# Mutational analysis of a minibinder against a DNA polymerase beta domain protein

The target was a DNA polymerase beta domain protein region from Pyrodictiaceae.

Target sequence: MVDKIDVLMAKWFYELRDTWREAARIVARAAKRLYPDARVYLIGSVAEGTFTATSDLDILVVLPRDPDPRERLEAKTRILLTAFDEGLPLHYPVDLHVVGPKGFERYKRHAKRMIPLDH

Starting binder sequence: SFEDLLEELFRKFLEAIPPGASLAETLWLSNRVFKIIRMLIPDEKEARRFMERMSRKYGFKWYPP

Co-folded model of the target and the binder:
């Protein structure tokens, strides 16, 4: 007997596999609209080619200055709202990482892949 | 304000629920919403309180994970 959760997980893996490039583009464009000086990268398992059905689409947004905690959360929320208005599905498994120059140095040291999205 | 932005996000999720959604679809979507709220409100207790407030305000039956 096939579990409904197993069917949903399989559908989700293929949806992520087939759509992550467009989703990443939508998010990156939303980030650049709101923060023109930001740099935007694809990171995590999608960037590394190792993603699974439980993976998130990890997007790194690097602001020109280090944000305080409230600024970071507001940026995430505003970027998500803009991305949804521009076509990102409301349930899409995106994980936004908003940092400044200090956080970017940490990501550069530890990330296996960082793919620029902000041309 | 930040609370206004979070409430706007919650309203978008409510609008995305199909009319006549099954219990399974509603549970799945509510879990997705909570994951996003947790990204925006890192403290789990605070995120749960937000979800409960929004659920009461908009008459949404939230099934906490």
């Amino acid at each position: 007997m096939v579990d409904k959760i197993d069917v949903l997980m399989a559908k989700w893996f293929y949806e992520l596999r087939d759509t992550w490039r467009e989703a990443a583009r939508i998010v990156a464009r939303a980030a650049k609209r709101l923060y023109p000086d930001a740099r935007v990268y694809l990171i995590g398992s999608v960037a590394e080619g190792t993603f699974t059905a439980t993976s998130d689409l990890d997007i790194l947004v690097v602001l020109p200055r280090d944000p305080d905690p409230r600024e970071r959360l507001e940026a995430k929320t505003r970027i998500l709202l803009t991305a949804f208005d521009e076509g990102l599905p409301l349930h899409y498994p995106v994980d936004l990482h908003v940092v400044g120059p200090k956080g970017f140095e940490r990501y550069k040291r530890h990330a296996k892949r960082m793919i620029p999205l902000d041309h | 304000s930040f609370e206004d932005l979070l409430e706007e996000l919650f309203r978008k999720f409510l609008e995305a629920i199909p009319p006549g959604a099954s219990l399974a679809e509603t549970l799945w979507l509510s879990n997705r919403v909570f994951k996003i709220i947790r990204m925006l409100i890192p403290d789990e207790k605070e995120a749960r309180r937000f979800m409960e407030r929004m659920s009461r305000k908009y008459g949404f039956k939230w099934y906490p994970p």

All structures and binding outcomes were predicted by computation, and none was measured experimentally.

## 1. L5I

With the starting design as the template, L5I reduced predicted binding. Binder Leu5, in the first helix, lay against target Thr77, Arg78 and Leu81, whereas the Ile5 candidate could not be placed reliably on the target. Isoleucine is similarly hydrophobic but branches closer to the backbone, which may have suited this helical site less well. The template was kept.

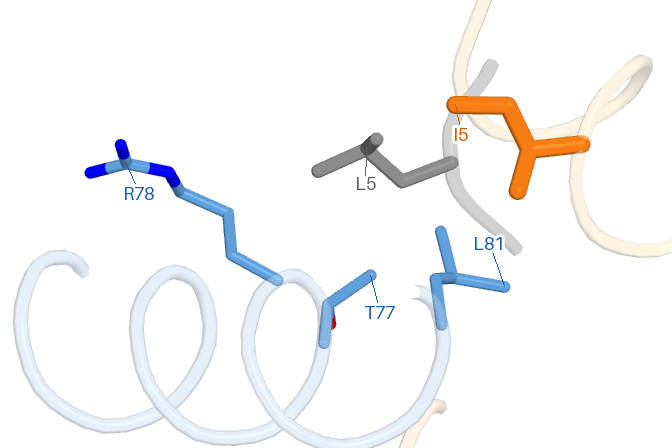
L5I is shown with the old side chain in gray, the new one in orange, and target Thr77, Arg78 and Leu81 in blue. Here and below, any dashes link polar atoms that lie close in one sampled model; the text follows the consensus of the predictions, so the two can differ.

## 2. P42F

The P42F candidate ranked worse than the template and was dropped. Binder Pro42, in the loop after the second helix, touched target Leu73. The mutant's binding geometry was uncertain, so there was no evidence that an aromatic ring could extend that contact.

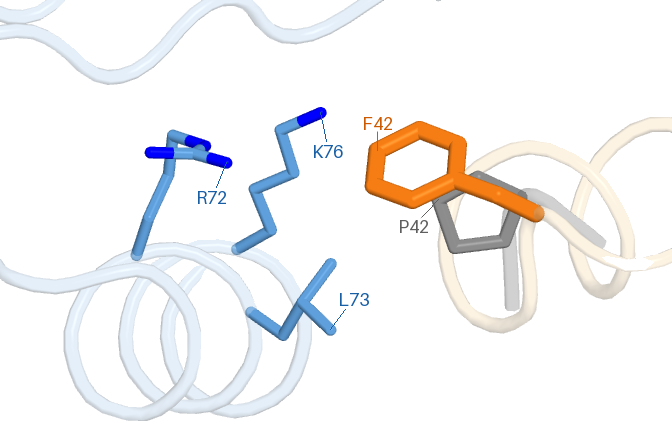
P42F is shown with target Arg72, Leu73 and Lys76.

## 3. F2G/L9I

F2G/L9I left predicted binding essentially unchanged and was not adopted. In the binder's first helix, Phe2 had contacted target Arg70, Leu73, Glu74 and Thr77, while Leu9 had met target Leu81 and Phe84. Glycine removed the ring, and isoleucine preserved aliphatic bulk. Without a dependable model of the complex, the contacts could not explain why the pair was tolerated.

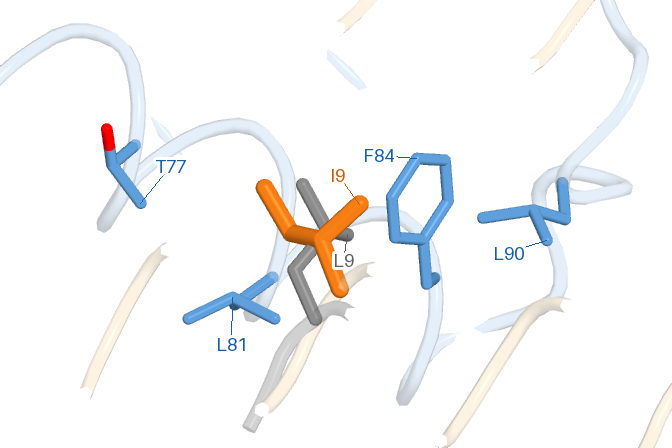
L9I is shown with target Thr77, Leu81, Phe84 and Leu90.

## 4. P42M

P42M was predicted to impair binding, so the template stood. Whether methionine kept the contact between binder Pro42 and target Leu73 could not be established. Both an aromatic and a flexible hydrophobic replacement had ranked worse, suggesting that proline's constrained backbone helped shape this loop.

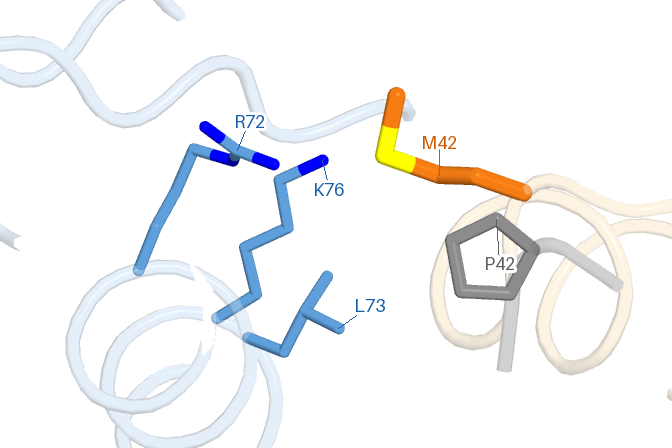
P42M is shown with target Arg72, Leu73 and Lys76.

## 5. A24E/W28F

The A24E/W28F candidate was expected to be a stronger binder and became the template. In the binder's second helix, Ala24 had made no consistent contact, whereas Glu24 rested against the oppositely charged target Lys4. Binder Trp28 had lain against target Trp12 and His91, but the smaller Phe28 only grazed His91. Binder Phe2 also lost contact with target Arg70. Charge complementarity near Lys4 may have outweighed the lost packing, although neither mutation was tested alone.

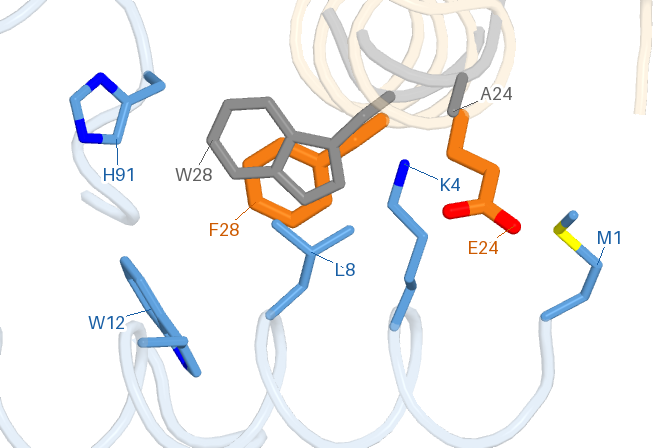
A24E/W28F is shown with target Lys4, Leu8, Trp12 and His91.

## 6. S22Q

With S22Q, the design was less likely to bind, by the model, and the mutation was discarded. Binder Ser22, a loop residue, had no persistent target contact, while the longer Gln22 formed a hydrogen bond to target Lys4. Binder Phe2, Phe28 and Met39 gained contacts with target Arg70, Leu8 and Leu80, respectively, and binder Glu8 no longer sat near the like-charged target Asp85. Binder Arg32, however, lost its hydrogen bond to the backbone of target Tyr92. These mostly favorable-looking changes did not explain the result.

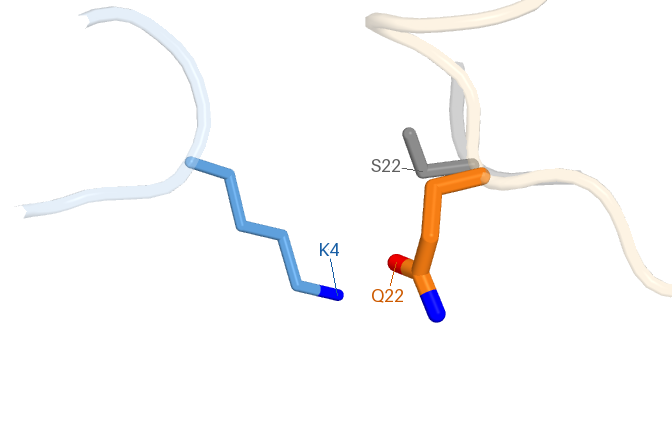
S22Q is shown with target Lys4.

## 7. V33F

V33F greatly improved predicted binding and was carried forward. Binder Val33, in the second helix, had not engaged the target consistently, but Phe33 reached target Leu90, which binder Phe13 and Ala16 also contacted. The larger ring probably filled out a hydrophobic cluster around this loop leucine. The gain came despite the loss of hydrogen bonds from binder Arg32 to the backbone of target His91 and Tyr92.

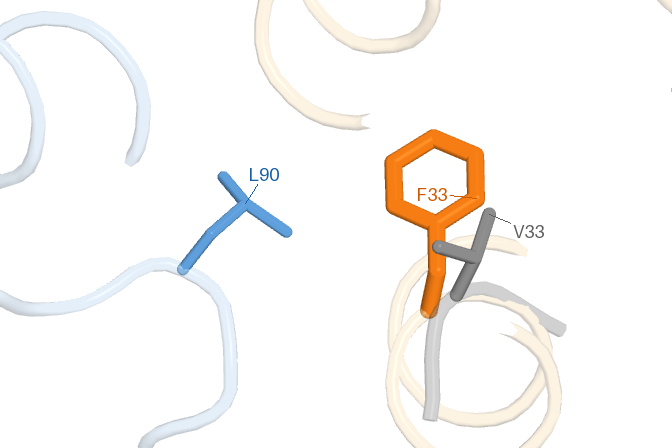
V33F is shown with target Leu90.

## 8. L9W

The L9W candidate ranked far worse than the new template and was rejected. Binder Leu9 had sat against Leu81 and Phe84 on a target helix, and no trustworthy arrangement emerged for Trp9. The indole ring was probably too bulky for the space that leucine occupied.

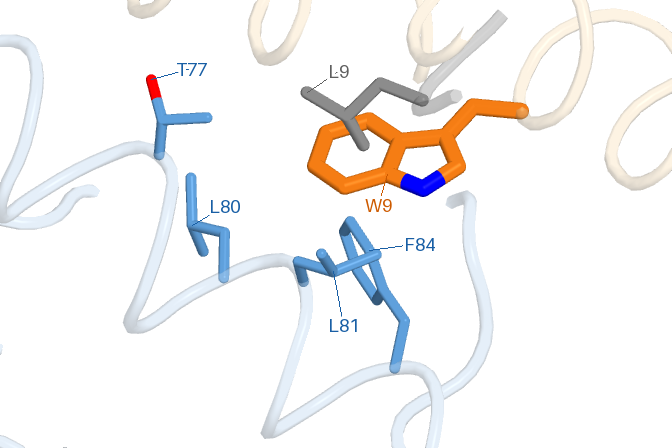
L9W is shown with target Thr77, Leu80, Leu81 and Phe84.

## 9. L40K

L40K was predicted to impair binding severely and was not kept. Binder Leu40, late in the second helix, had nestled against target Lys76, Thr77 and Leu80. The position of Lys40 was unresolved, but a positive charge would plausibly be unfavorable beside the target's positive Lys76 and nonpolar Leu80.

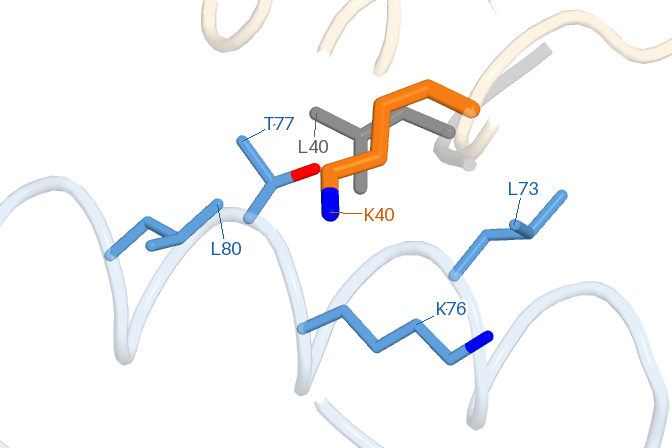
L40K is shown with target Leu73, Lys76, Thr77 and Leu80.

## 10. E8V/L40Y

E8V/L40Y was expected to give a much weaker binder, leaving the template in place. Binder Glu8, in the first helix, had touched target Leu81 near the like-charged Asp85, and binder Leu40 had contacted target Lys76, Thr77 and Leu80. The candidate had no well-defined binding mode. Crowding by tyrosine may have outweighed any relief of charge repulsion, but valine, which favors helices less, could also have contributed.

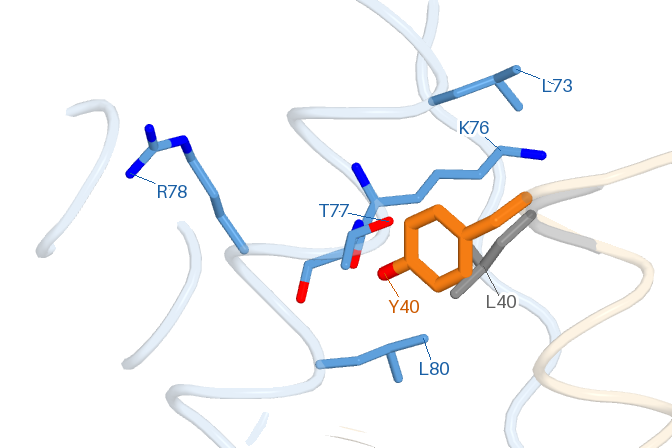
L40Y, laid onto the earlier design's pose, is shown with target Leu73, Lys76, Thr77, Arg78 and Leu80.

## 11. F34W

After F34W, predicted binding was improved, and this candidate became the template. Neither phenylalanine nor tryptophan at this position in the binder's second helix made lasting contact with the target. Elsewhere, binder Glu24 gained a salt bridge with target Lys4. The effect was presumably indirect, perhaps through altered packing within the binder.

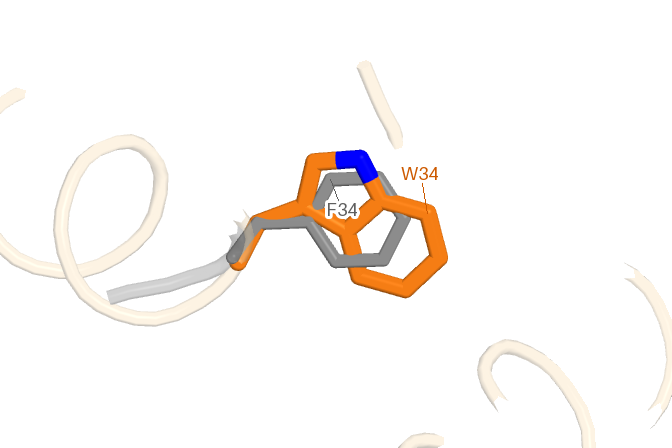
F34W is shown, with no target residue close enough to be drawn.

## 12. L9G

L9G made the design far less likely to bind, by the model, and was set aside. Glycine removed the binder side chain that had met target Leu81 and Phe84, and the complex could no longer be modelled with confidence. Lost hydrophobic contact and a more flexible first helix were both plausible causes.

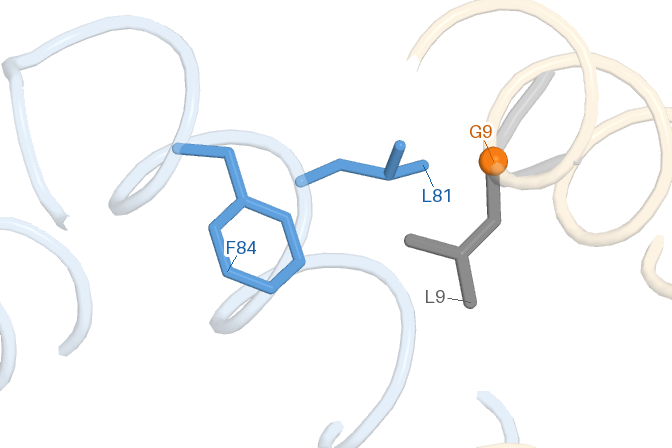
L9G, laid onto the earlier design's pose, is shown with target Leu81 and Phe84.

## 13. L40K

L40K, this time on the template carrying Trp34, sharply reduced predicted binding and was again rejected. The contacts of binder Leu40 with target Lys76, Thr77 and Leu80 gave way to an uncertain placement. The repeat supported the inference that this patch disfavors a positive charge.

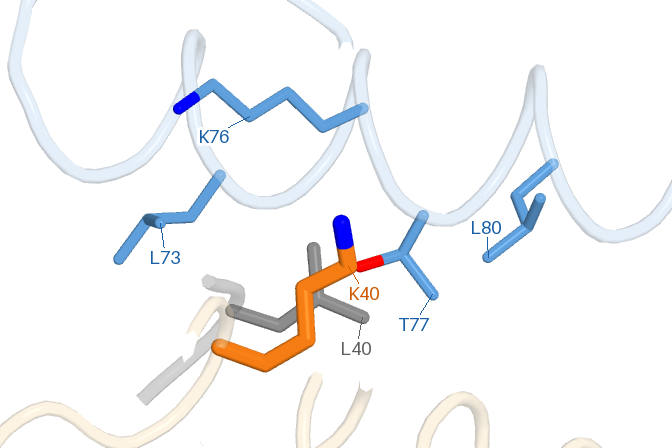
L40K is shown with target Leu73, Lys76, Thr77 and Leu80.

## 14. L9Y

The L9Y candidate was expected to be a far weaker binder, so leucine was retained. No reliable contacts could be assigned to binder Tyr9 in place of those with target Leu81 and Phe84. Together with the tryptophan and glycine results, this pointed to a site suited to a medium-sized aliphatic side chain.

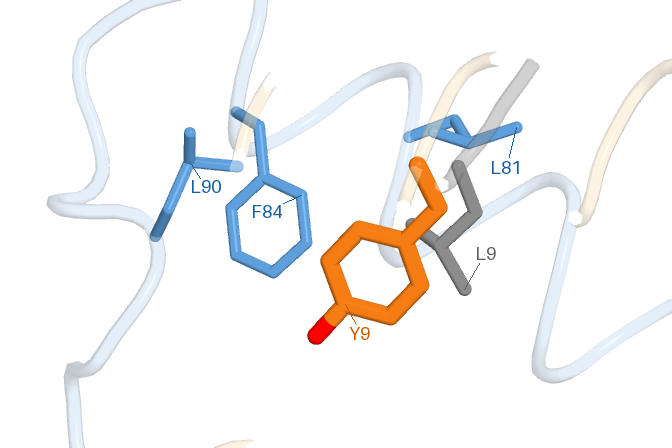
L9Y is shown with target Leu81, Phe84 and Leu90.

## 15. M39Q/L40M

M39Q/L40M ranked about level with the template and did not replace it. Binder Met39, in the second helix, had lain against target Lys76, Asp95 and Leu96, whereas Gln39 hydrogen-bonded to the backbone of target strand residues Val94 and Leu96. Binder Met40 preserved leucine's contacts with target Lys76, Thr77 and Leu80. Binder Lys12 gained contact with target Phe84, while binder Glu24 lost its salt bridge to target Lys4. The amide's hydrogen bonds may have compensated for lost packing, with Met40 serving as a conservative nonpolar replacement.

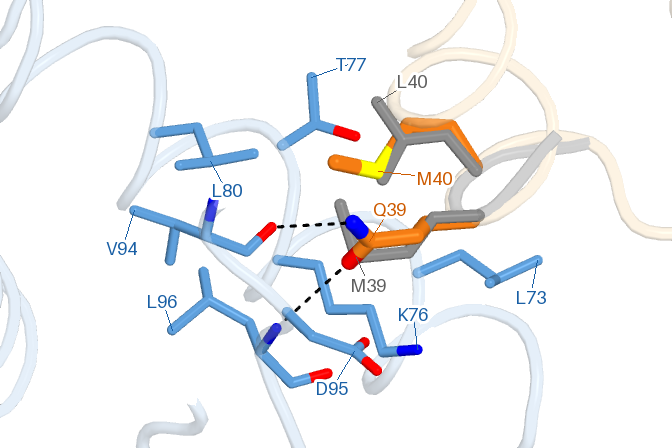
M39Q/L40M is shown with target Lys76, Thr77, Leu80, Val94, Asp95 and Leu96.

## 16. L9Y/M39A

For L9Y/M39A, predicted binding was greatly reduced, and the template was kept. Binder Tyr9 retained leucine's contacts with target Leu81 and Phe84 and also reached Leu80 and Leu90. Binder Ala39 only brushed target Leu73 and Lys76, giving up methionine's reach to Asp95 and Leu96, and binder Leu40 lost target Leu80. Tyrosine's wider contacts may therefore have reflected crowding. Because L9Y alone had already ranked far worse, the cost of M39A remained unknown.

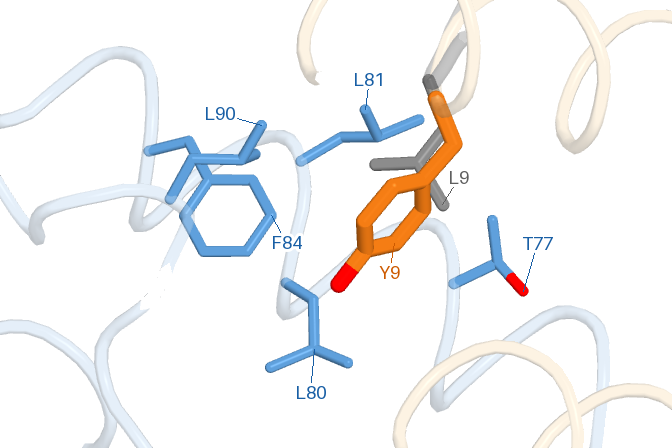
L9Y is shown with target Thr77, Leu80, Leu81, Phe84 and Leu90.

## 17. K12L

K12L was predicted to impair binding substantially and was discarded. Binder Lys12, in the first helix, had leaned on target Leu81 and formed a salt bridge with target Asp85. Leu12 gave up these interactions and touched target Phe84 instead. The new hydrophobic contact apparently could not replace a side chain offering both a nonpolar stem and a complementary charge.

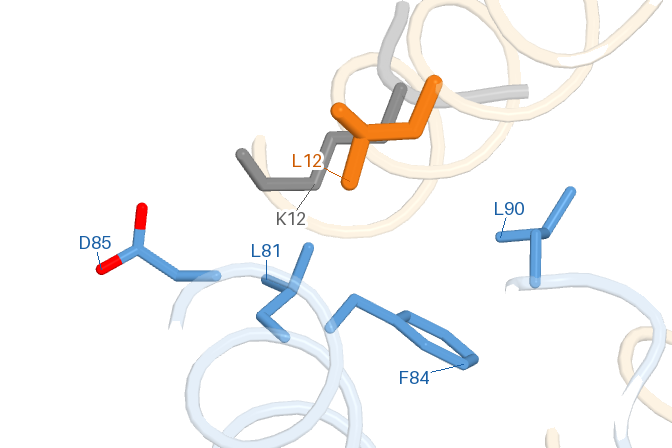
K12L is shown with target Leu81, Phe84, Asp85 and Leu90.

## 18. E15A/F60Y

The E15A/F60Y candidate ranked better than the template and was adopted. Neither binder position 15, in the first helix, nor position 60, in a loop, contacted the target consistently before or after mutation. Binder Lys12 gained contact with target Phe84. Alanine's preference for helices may have helped, but direct contacts did not explain the improvement, and neither mutation could be credited separately.

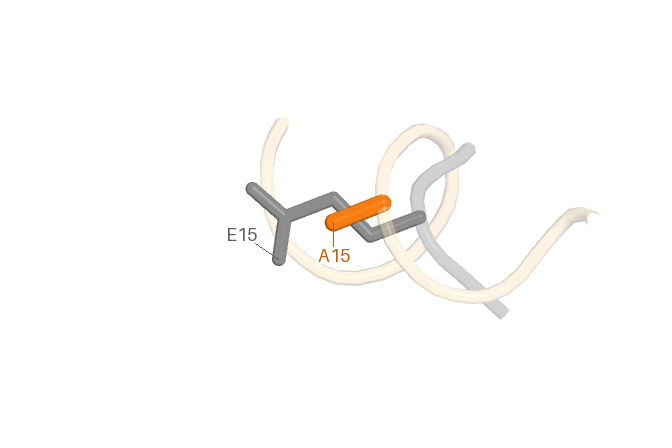
E15A is shown, with no target residue close enough to be drawn.

## Final design

The best design was candidate 18, which carried E15A/A24E/W28F/V33F/F34W/F60Y. It ranked far better than the starting design, and its interface was predicted with confidence.

Final binder sequence: SFEDLLEELFRKFLAAIPPGASLEETLFLSNRFWKIIRMLIPDEKEARRFMERMSRKYGYKWYPP

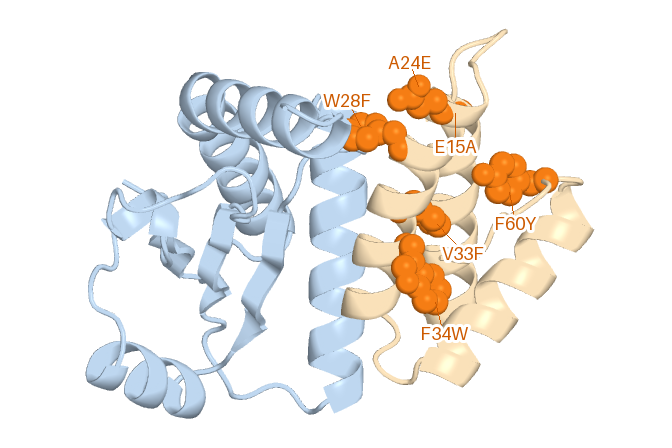
The whole final complex is shown with the target in pale blue, the binder in pale orange, and side chains that differ from the start as orange spheres.

## What the predictions favored

The predictions favored nonpolar coverage of the target's helical face from Leu73 to Phe84, supplied by binder Phe2, Leu5, Leu9, Ile36 and Leu40. Medium-sized aliphatic side chains suited positions 9 and 40, where isoleucine and methionine, respectively, were tolerated within double mutants. Position 2 appeared less demanding. Position 39 accepted methionine or, alongside L40M, a glutamine that bonded to the target's strand backbone. The largest gain came from phenylalanine at binder position 33, which joined Phe13 and Ala16 around target Leu90.

Complementary charges accompanied this packing, with binder Lys12, Glu24 and Lys35 paired with target Asp85, Lys4 and Asp56, although only Lys12 was tested alone. Binder Phe28 and Arg32 covered target Trp12 and His91. Away from the interface, F34W and the E15A/F60Y pair were also favored.

The predictions argued against glycine or large aromatic residues at binder position 9, lysine at 40, and exchanging Lys12 for leucine. Less strongly, they disfavored isoleucine at 5, glutamine at 22, and replacing Pro42 with a larger hydrophobic residue.